# A nanobody against a YdhG-like domain-containing protein

The target was a YdhG-like domain-containing protein from the Terrabacteria group.

Target sequence: MSTKQPAMSPSDQPVTEVLDRATGPRRAEADELLAMFGEVSGAPPVVWAGRIIGFGEYRYRYESGRTGLSPRLAFAPGSTKHTIYLPEHFAERWPDLLSQLGPHDASKVCLYLKRLTGVDRGVLRELLERTLAETPSTTS

Starting nanobody, numbered sequentially along the chain: QLQLVESGGGLVQAGGSLRLSCTASGSTTIMGWFRQGPGKEREFVAYILVGDGSTYYADSVKGRFTISRDNAKNTLYLQMNSLKSEDTAVYYCAALSRRSSTSYVWGKGTRVTVSS

This is the structural model for those sequences.
């Protein structure tokens, strides 16, 4: 509505620069997430908003009738945690998956993983598959 | 506009090897291989990050496929060993151009058929 900032958009920023935001043991974890998100999505990575690595694109509609773009799957590596973007209210919708996932924090649209240690990779993949099912790709 | 020229596909017996090549006409930040098998959706095979040379593989090809790049020639390779019938697909080179587009450019694809 009144914000001057545009909706998220893809960029040509090198993925390496975003991966480098993950320090120490989190860098190898970010490398693992890059491969996992690629496998689940079948799409190449693109940087969004300077810090988000996104996979695929889908269009959505604002209340105003305008459309926007979003990656179908996305994560943001960082120095203290990994942020994974999931559908609105995912924690209330999928409590059984989150109970099996391992250490995490959750907000309305973000899953936060300080480390991947103890995180069940099968459960994480399932969360991503459900996210992909709700963000169907537009035909080229 | 970035262009990608692929080669190396063909018919090969199970257990055999092929090497795919893809030459990019301009600077890239990431290159990769994807494939689409009969009746299937396109799937990730491998990425290489141009900046640091880091490589990433799908689990189904780890240990059998090797992605590499000749920086001087701006050419991407995929060495495929120990081929299986499930590797039959059209293989696509994809690349993100530095500073010219926010979308990936895709090659025309090269067909790999693995007979048993």
């Amino acid at each position: 509505m009144s914000t001057k900032q545009p909706a998220m958009s893809p960029s040509d920023q090198p993925v390496t620069e975003v991966l480098d935001r993950a320090t120490g043991p989190r860098r190898a974890e970010a490398d693992e997430l890059l491969a996992m998100f690629g496998e689940v999505s079948g799409a190449p990575p693109v940087v969004w908003a300077g810090r988000i690595i996104g996979f695929g694109e889908y269009r959505y509609r604002y209340e105003s009738g305008r459309t926007g773009l979003s990656p179908r799957l996305a994560f943001a590596p960082g120095s203290t945690k990994h942020t994974i973007y999931l559908p609105e209210h995912f924690a209330e919708r999928w409590p059984d998956l989150l109970s099996q996932l391992g250490p995490h924090d959750a907000s309305k649209v973000c899953l936060y993983l300080k480390r991947l240690t103890g995180v069940d990779r099968g459960v994480l993949r399932e969360l991503l598959e459900r996210t992909l099912a709700e963000t169907p790709s537009t035909t080229s | 506009q970035l262009q990608l020229v692929e080669s190396g596909g063909g018919l090969v017996q199970a257990g055999g090897s092929l090497r795919l090549s893809c030459t990019a006409s301009g600077s890239t930040t990431i290159m990769g291989w994807f494939r689409q098998g009969p009746g299937k959706e396109r799937e990730f095979v491998a990425y290489i990050l141009v900046g640091d040379g880091s490589t990433y593989y799908a689990d189904s090809v780890k240990g059998r496929f090797t992605i590499s790049r000749d920086n001087a020639k701006n050419t991407l390779y995929l060495q495929m060993n120990s081929l299986k019938s499930e590797d039959t697909a059209v293989y696509y080179c994809a690349a993100l151009s530095r500073r010219s587009s926010t979308s990936y450019v895709w090659g025309k694809g090269t067909r790999v058929t693995v007979s048993s």

All structures and binding changes here were predicted by a computational model, not measured.

## Around binder Y56 and Y104

Y56W scored far below the starting design. Binder Y56 had rested against D31 and L34 on a target helix and hydrogen-bonded to D31, whereas the mutant could not be placed reliably. Tryptophan is bulkier and lacks the hydroxyl, so it probably could not reproduce that fit.

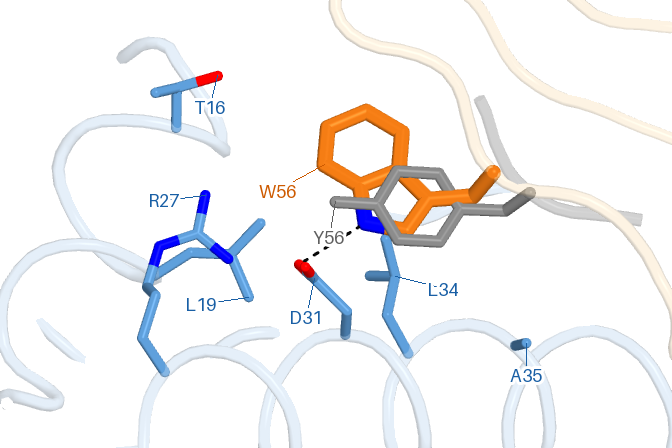
Y56W, with the old side chain in gray, the new one in orange and target residues including D31 and L34 in blue. Dashes in these pictures mark polar contacts in a single prediction; the text counts only contacts that most of the models share.

S54R/Y104T also ranked far lower than the start, with no dependable bound structure. Binder S54 had only grazed target R27, while Y104 had covered target P44, P45 and V46 and hydrogen-bonded to the P45 backbone. Arginine may have repelled R27, and threonine may have been too short to replace the ring, but the effects were not separated.

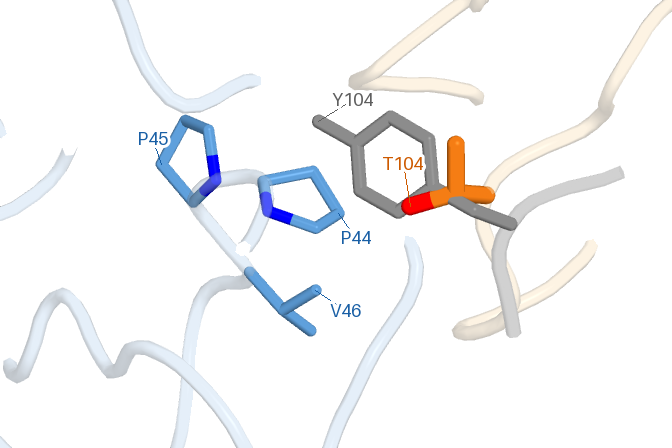
Y104T beside target P44, P45 and V46.

Y56N/R98K was expected to hurt greatly relative to the start, and its position on the target was uncertain. Asparagine can form hydrogen bonds but lacks the reach and ring that binder Y56 offered target D31 and L34. Binder R98 had merely brushed target D12 and P14, and lysine preserved its charge, though a contribution from that change could not be excluded.

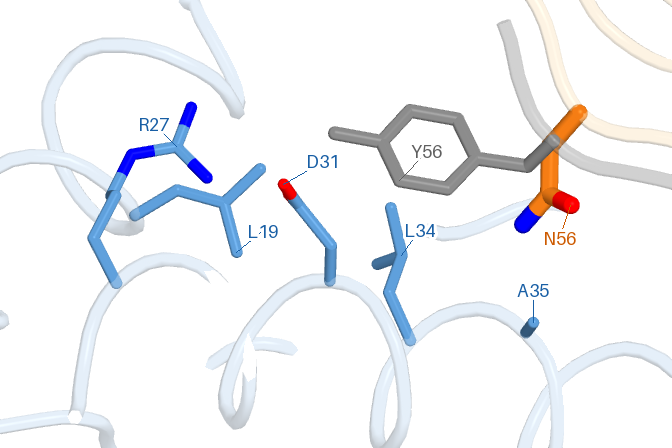
Y56N near target D31, L34 and A35.

## The target's P10–T16 stretch

T102S scored above the start and became the current lead. Binder T102 had leaned on target loop residues P10 and S11, while serine made only glancing contact with target P10 and E57. Removing a methyl group may have let the binder loop settle more comfortably, but the contacts alone did not explain the gain.

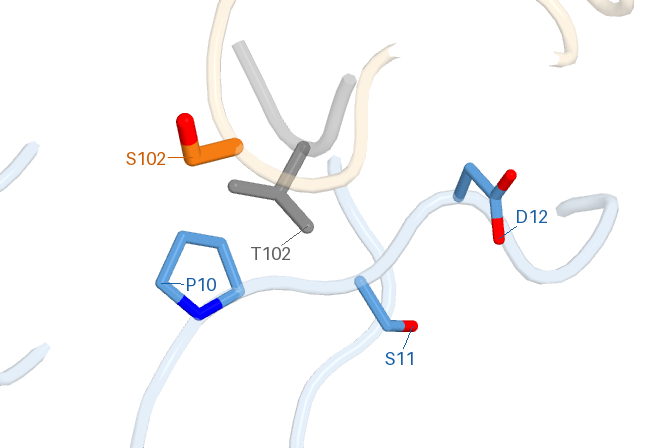
T102S beside target P10, S11 and D12.

Added to that lead, L49N ranked far lower. Binder L49 had sat against target T16, and with asparagine no convincing complex emerged. A polar amide probably made a poor substitute for leucine's nonpolar surface against this helix.

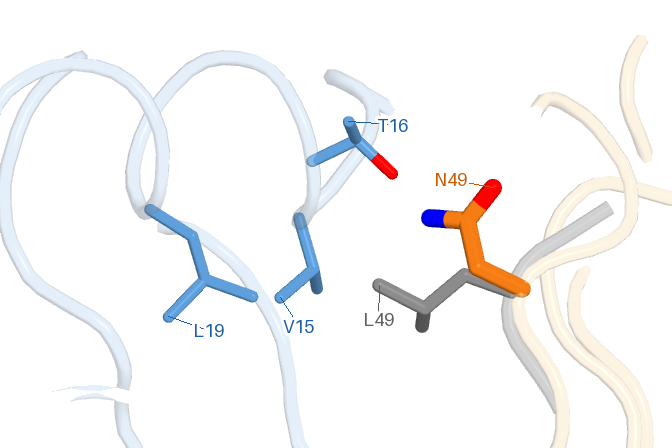
L49N laid onto the earlier design's pose, near target V15, T16 and L19.

I30D was expected to help and joined T102S in the current lead. Binder I30 had contacted target P45, whereas aspartate hydrogen-bonded to the backbone of target V15. A carboxylate suits the exposed backbone NH groups near the start of a helix, which may explain the preference. Binder L49 also gained contact with V15, and binder V50 met target P14 and formed a backbone hydrogen bond to target T16.

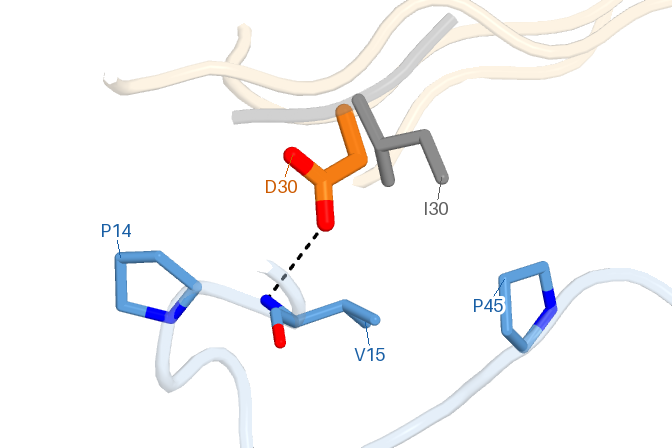
I30D with target P14, V15 and P45.

## The binder's CDR3 loop

Y104L scored far below the current lead. Leucine still reached target P44 but lost tyrosine's contact with V46 and its hydrogen bond to the P45 backbone. Although binder L96 picked up target V46, a nonpolar side chain alone was apparently insufficient at position 104.

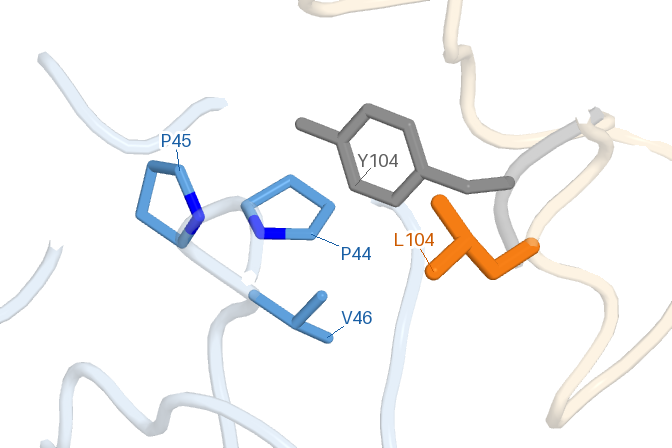
Y104L next to target P44, P45 and V46.

S101I ranked lower than the lead. Binder S101 had skimmed target P10, and isoleucine found no consistent partner. Leaving a hydrophobic group exposed may have been costly, though so small a contact change offered little explanation.

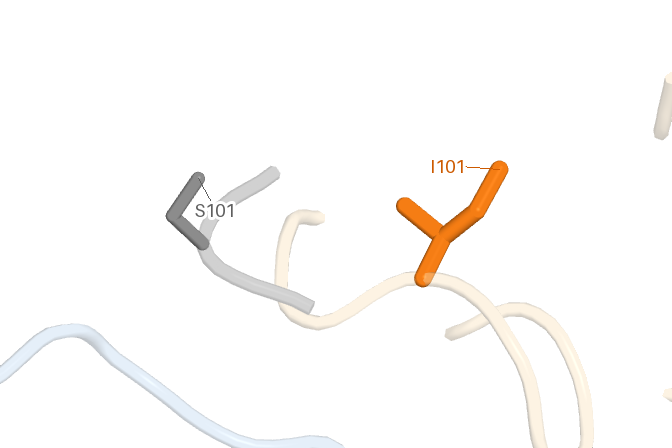
S101I with the old binder laid onto the new pose and no target residue close enough to draw.

## The binder's CDR2 and its surroundings

G51S was expected to hurt considerably. Serine hydrogen-bonded to target T16, which glycine had hardly contacted, and binder D52 also came against T16. However, binder V50 lost its backbone bond to T16 and its contact with target P14. The added side chain seemed to gain a local bond by disturbing a more useful arrangement beside it.

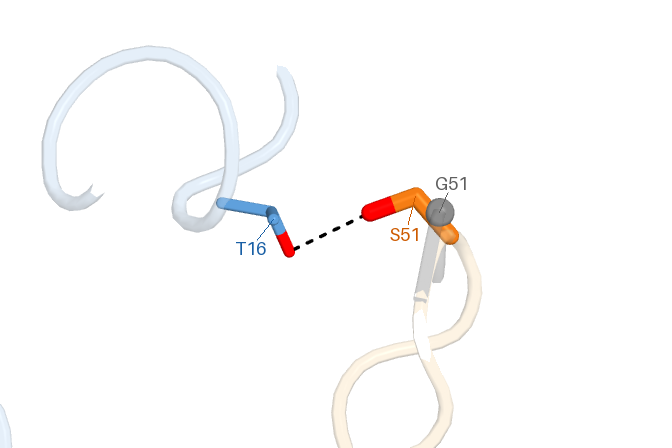
G51S beside target T16.

G51Q/Y104W ranked far lower than the lead. Glutamine reached target P14, but binder V50 lost its hold on P14 and T16, and binder L49 left T16. Tryptophan retained target P44 without the V46 contact or the P45 backbone bond. Either mutation could have accounted for the drop.

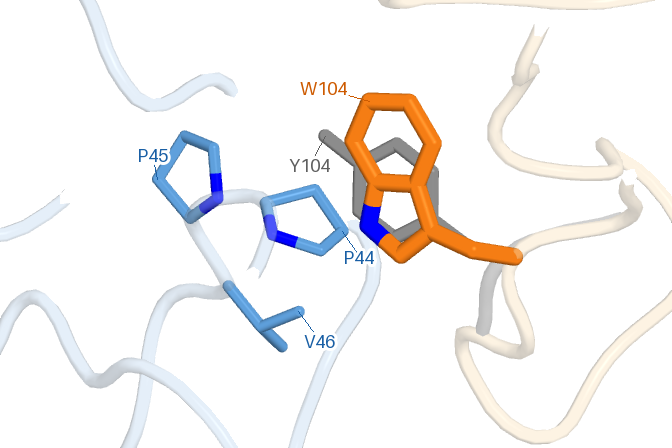
Y104W with target P44, P45 and V46.

L49V/S54P also scored far below the lead. The shorter valine scarcely reached target V15 and T16, where leucine had fitted closely, and binder V50 again disengaged from P14 and T16. Proline, like serine, only brushed target R27, but it may have constrained the binder loop, so the loss could not be assigned to valine alone.

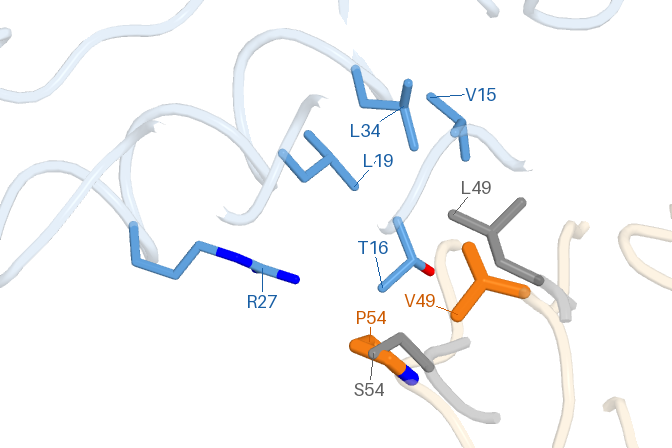
L49V/S54P near target V15, T16 and R27.

L49Y ranked far lower than the lead too. Leucine's fit against target V15 and T16 gave way to a complex that could not be modelled with confidence. Together with the asparagine and valine mutants, this suggested a site suited to a nonpolar side chain of about leucine's size.

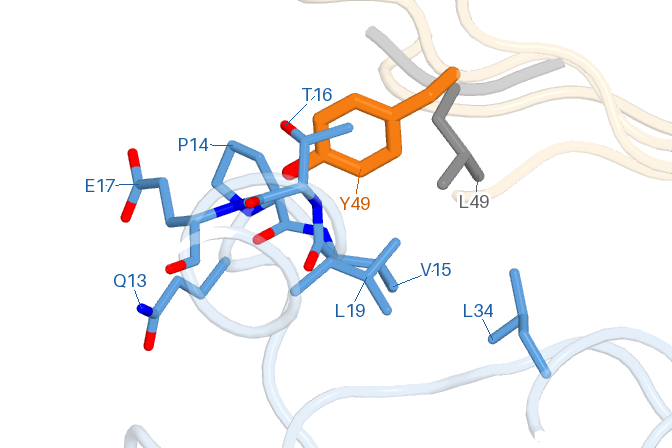
L49Y laid onto the earlier design's pose, among target residues including V15, T16 and L19.

D30L/Y47W was expected to hurt severely. Leucine lost the aspartate's bond to the target V15 backbone and found no lasting contact. Tryptophan stayed against target L34, P44 and P45 but lacked tyrosine's hydrogen bond to the A43 backbone. Binder V50 also released target P14 and T16. The lost backbone bonds plausibly mattered, although neither mutation was tested alone.

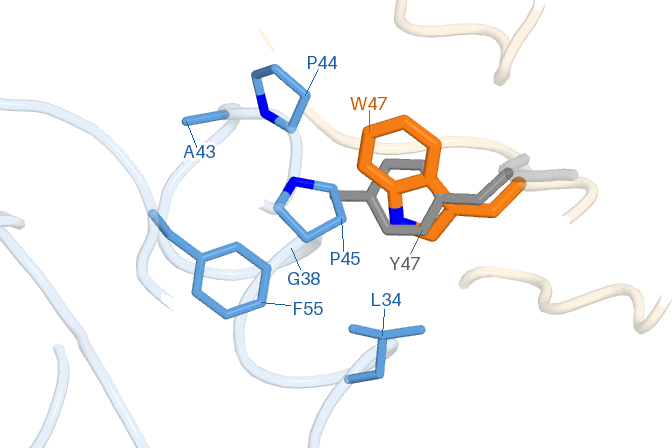
Y47W among target L34, A43, P44 and P45.

## Across the binder's loops

T29S/L96I scored above the current lead, and both mutations were carried forward. Binder T29 had lacked a stable partner, while serine lightly touched target D12 and P14. Isoleucine kept leucine's contact with D12. Elsewhere, binder Y47 gained target G38 and F55, and binder S102 gained target S11. The pair may have improved how the whole nanobody sat, with neither mutation's share known.

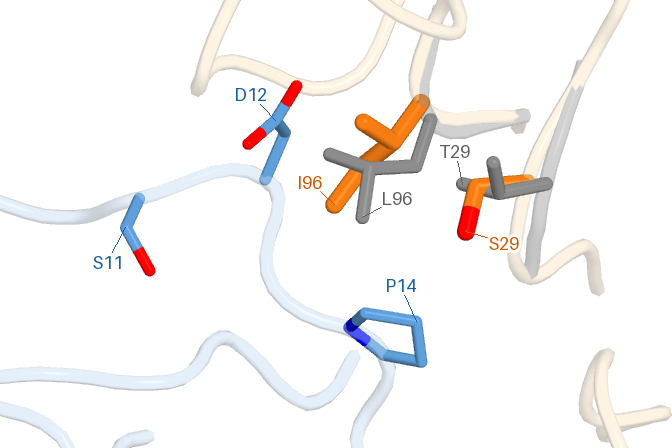
T29S/L96I near target S11, D12 and P14.

Y56S/Y104A ranked far lower than this new lead. Serine gave up target D31 and L34 and only grazed A35. Alanine retained target P44 but lost V46 and the P45 backbone bond. Binder Y47 and V50 also lost interactions, and a new hydrogen bond from binder S103 to target E57 apparently could not offset the removal of both rings.

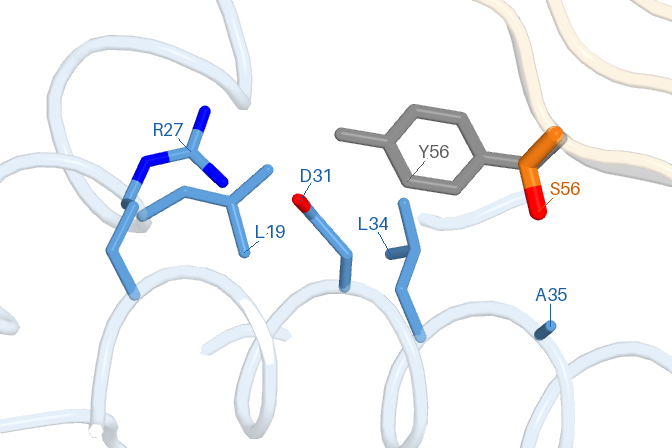
Y56S beside target D31, L34 and A35.

S29T/D30I, which restored two starting residues, scored far below the lead. Neither side chain held a steady contact, so the bond to the target V15 backbone disappeared. Binder M31 came against target P44 and P45, while binder R42, F44 and V50 lost interactions with target G42, A35 and P14, respectively. This fitted the earlier benefit of D30, though S29T may have contributed.

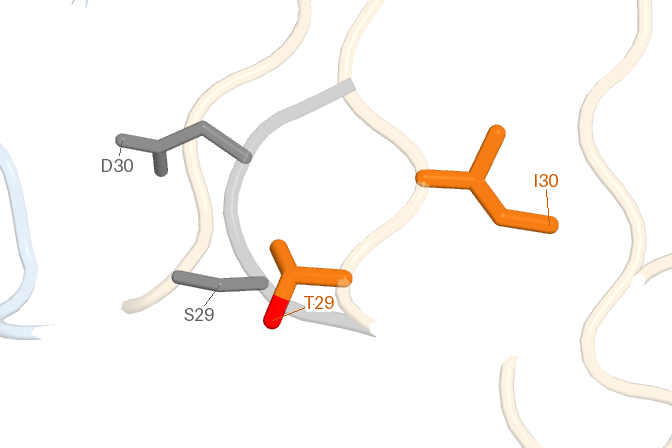
S29T/D30I with the old binder laid onto the new pose and no target residue near enough to show.

D30I/S102T was expected to hurt greatly compared with the lead. Isoleucine again lost the target V15 bond. In the lead, binder S102 lay against target P10 and S11 and hydrogen-bonded to the P10 backbone, whereas threonine only skimmed target E57. Binder V50 lost target P14 and T16, and new interactions, including a salt bridge from binder R98 to target D12, did not appear to compensate. The result agreed with the earlier single mutants at both positions.

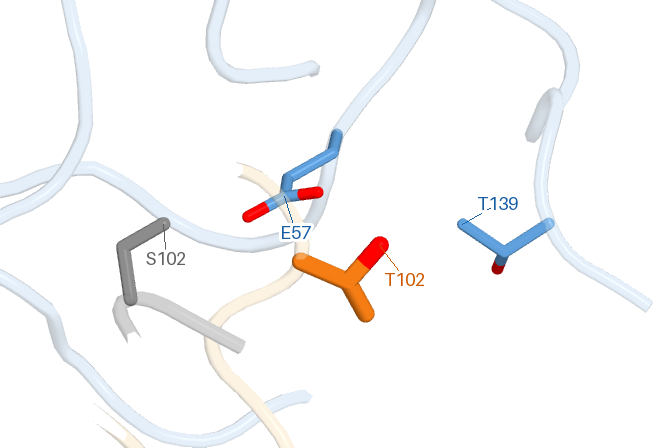
S102T with the old binder laid onto the new pose, near target E57 and T139.

## The whole interface

The best design carried T29S/I30D/L96I/T102S. It ranked far higher than the start and had a confidently predicted interface.

Final sequence: QLQLVESGGGLVQAGGSLRLSCTASGSTSDMGWFRQGPGKEREFVAYILVGDGSTYYADSVKGRFTISRDNAKNTLYLQMNSLKSEDTAVYYCAAISRRSSSSYVWGKGTRVTVSS

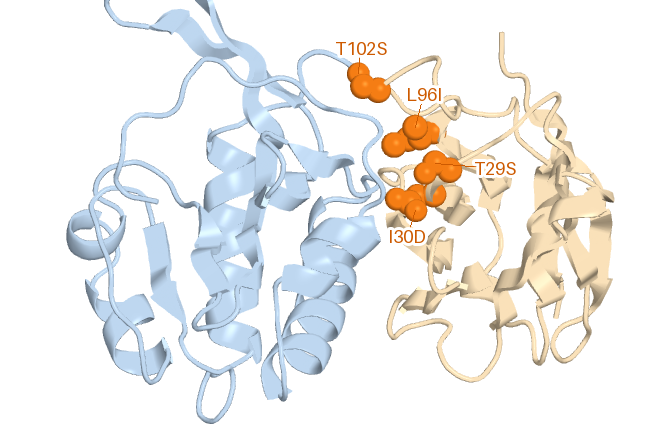
The final complex, with the target in pale blue, the binder in pale orange and side chains differing from the start as orange spheres.

The predictions favored binder tyrosines that combined ring contact with a hydrogen bond: Y56 at target D31 and L34, Y104 along target P44–V46 and, on less direct evidence, Y47 at target L34 and A43–P45. Around target P14–T16, they favored aspartate at binder position 30 to bond with the backbone, a medium-sized nonpolar leucine at 49, and glycine at 51, which seemed to leave binder V50 in place. Serine was preferred at 101 and 102, and S29 with I96 as a pair. Binder F34, F44 and W106 supplied further aromatic contacts, and D52 and D59 formed salt bridges to target R27 and R125, but these positions were never varied.

The predictions argued against replacing the tyrosines, even with tryptophan, changing the size or polarity of L49, adding a side chain at 51, or placing a hydrophobic residue at 30 or 101. They also disfavored mutants that gained new contacts while giving up the hydrogen bonds to target V15 or T16 made by binder D30 and V50.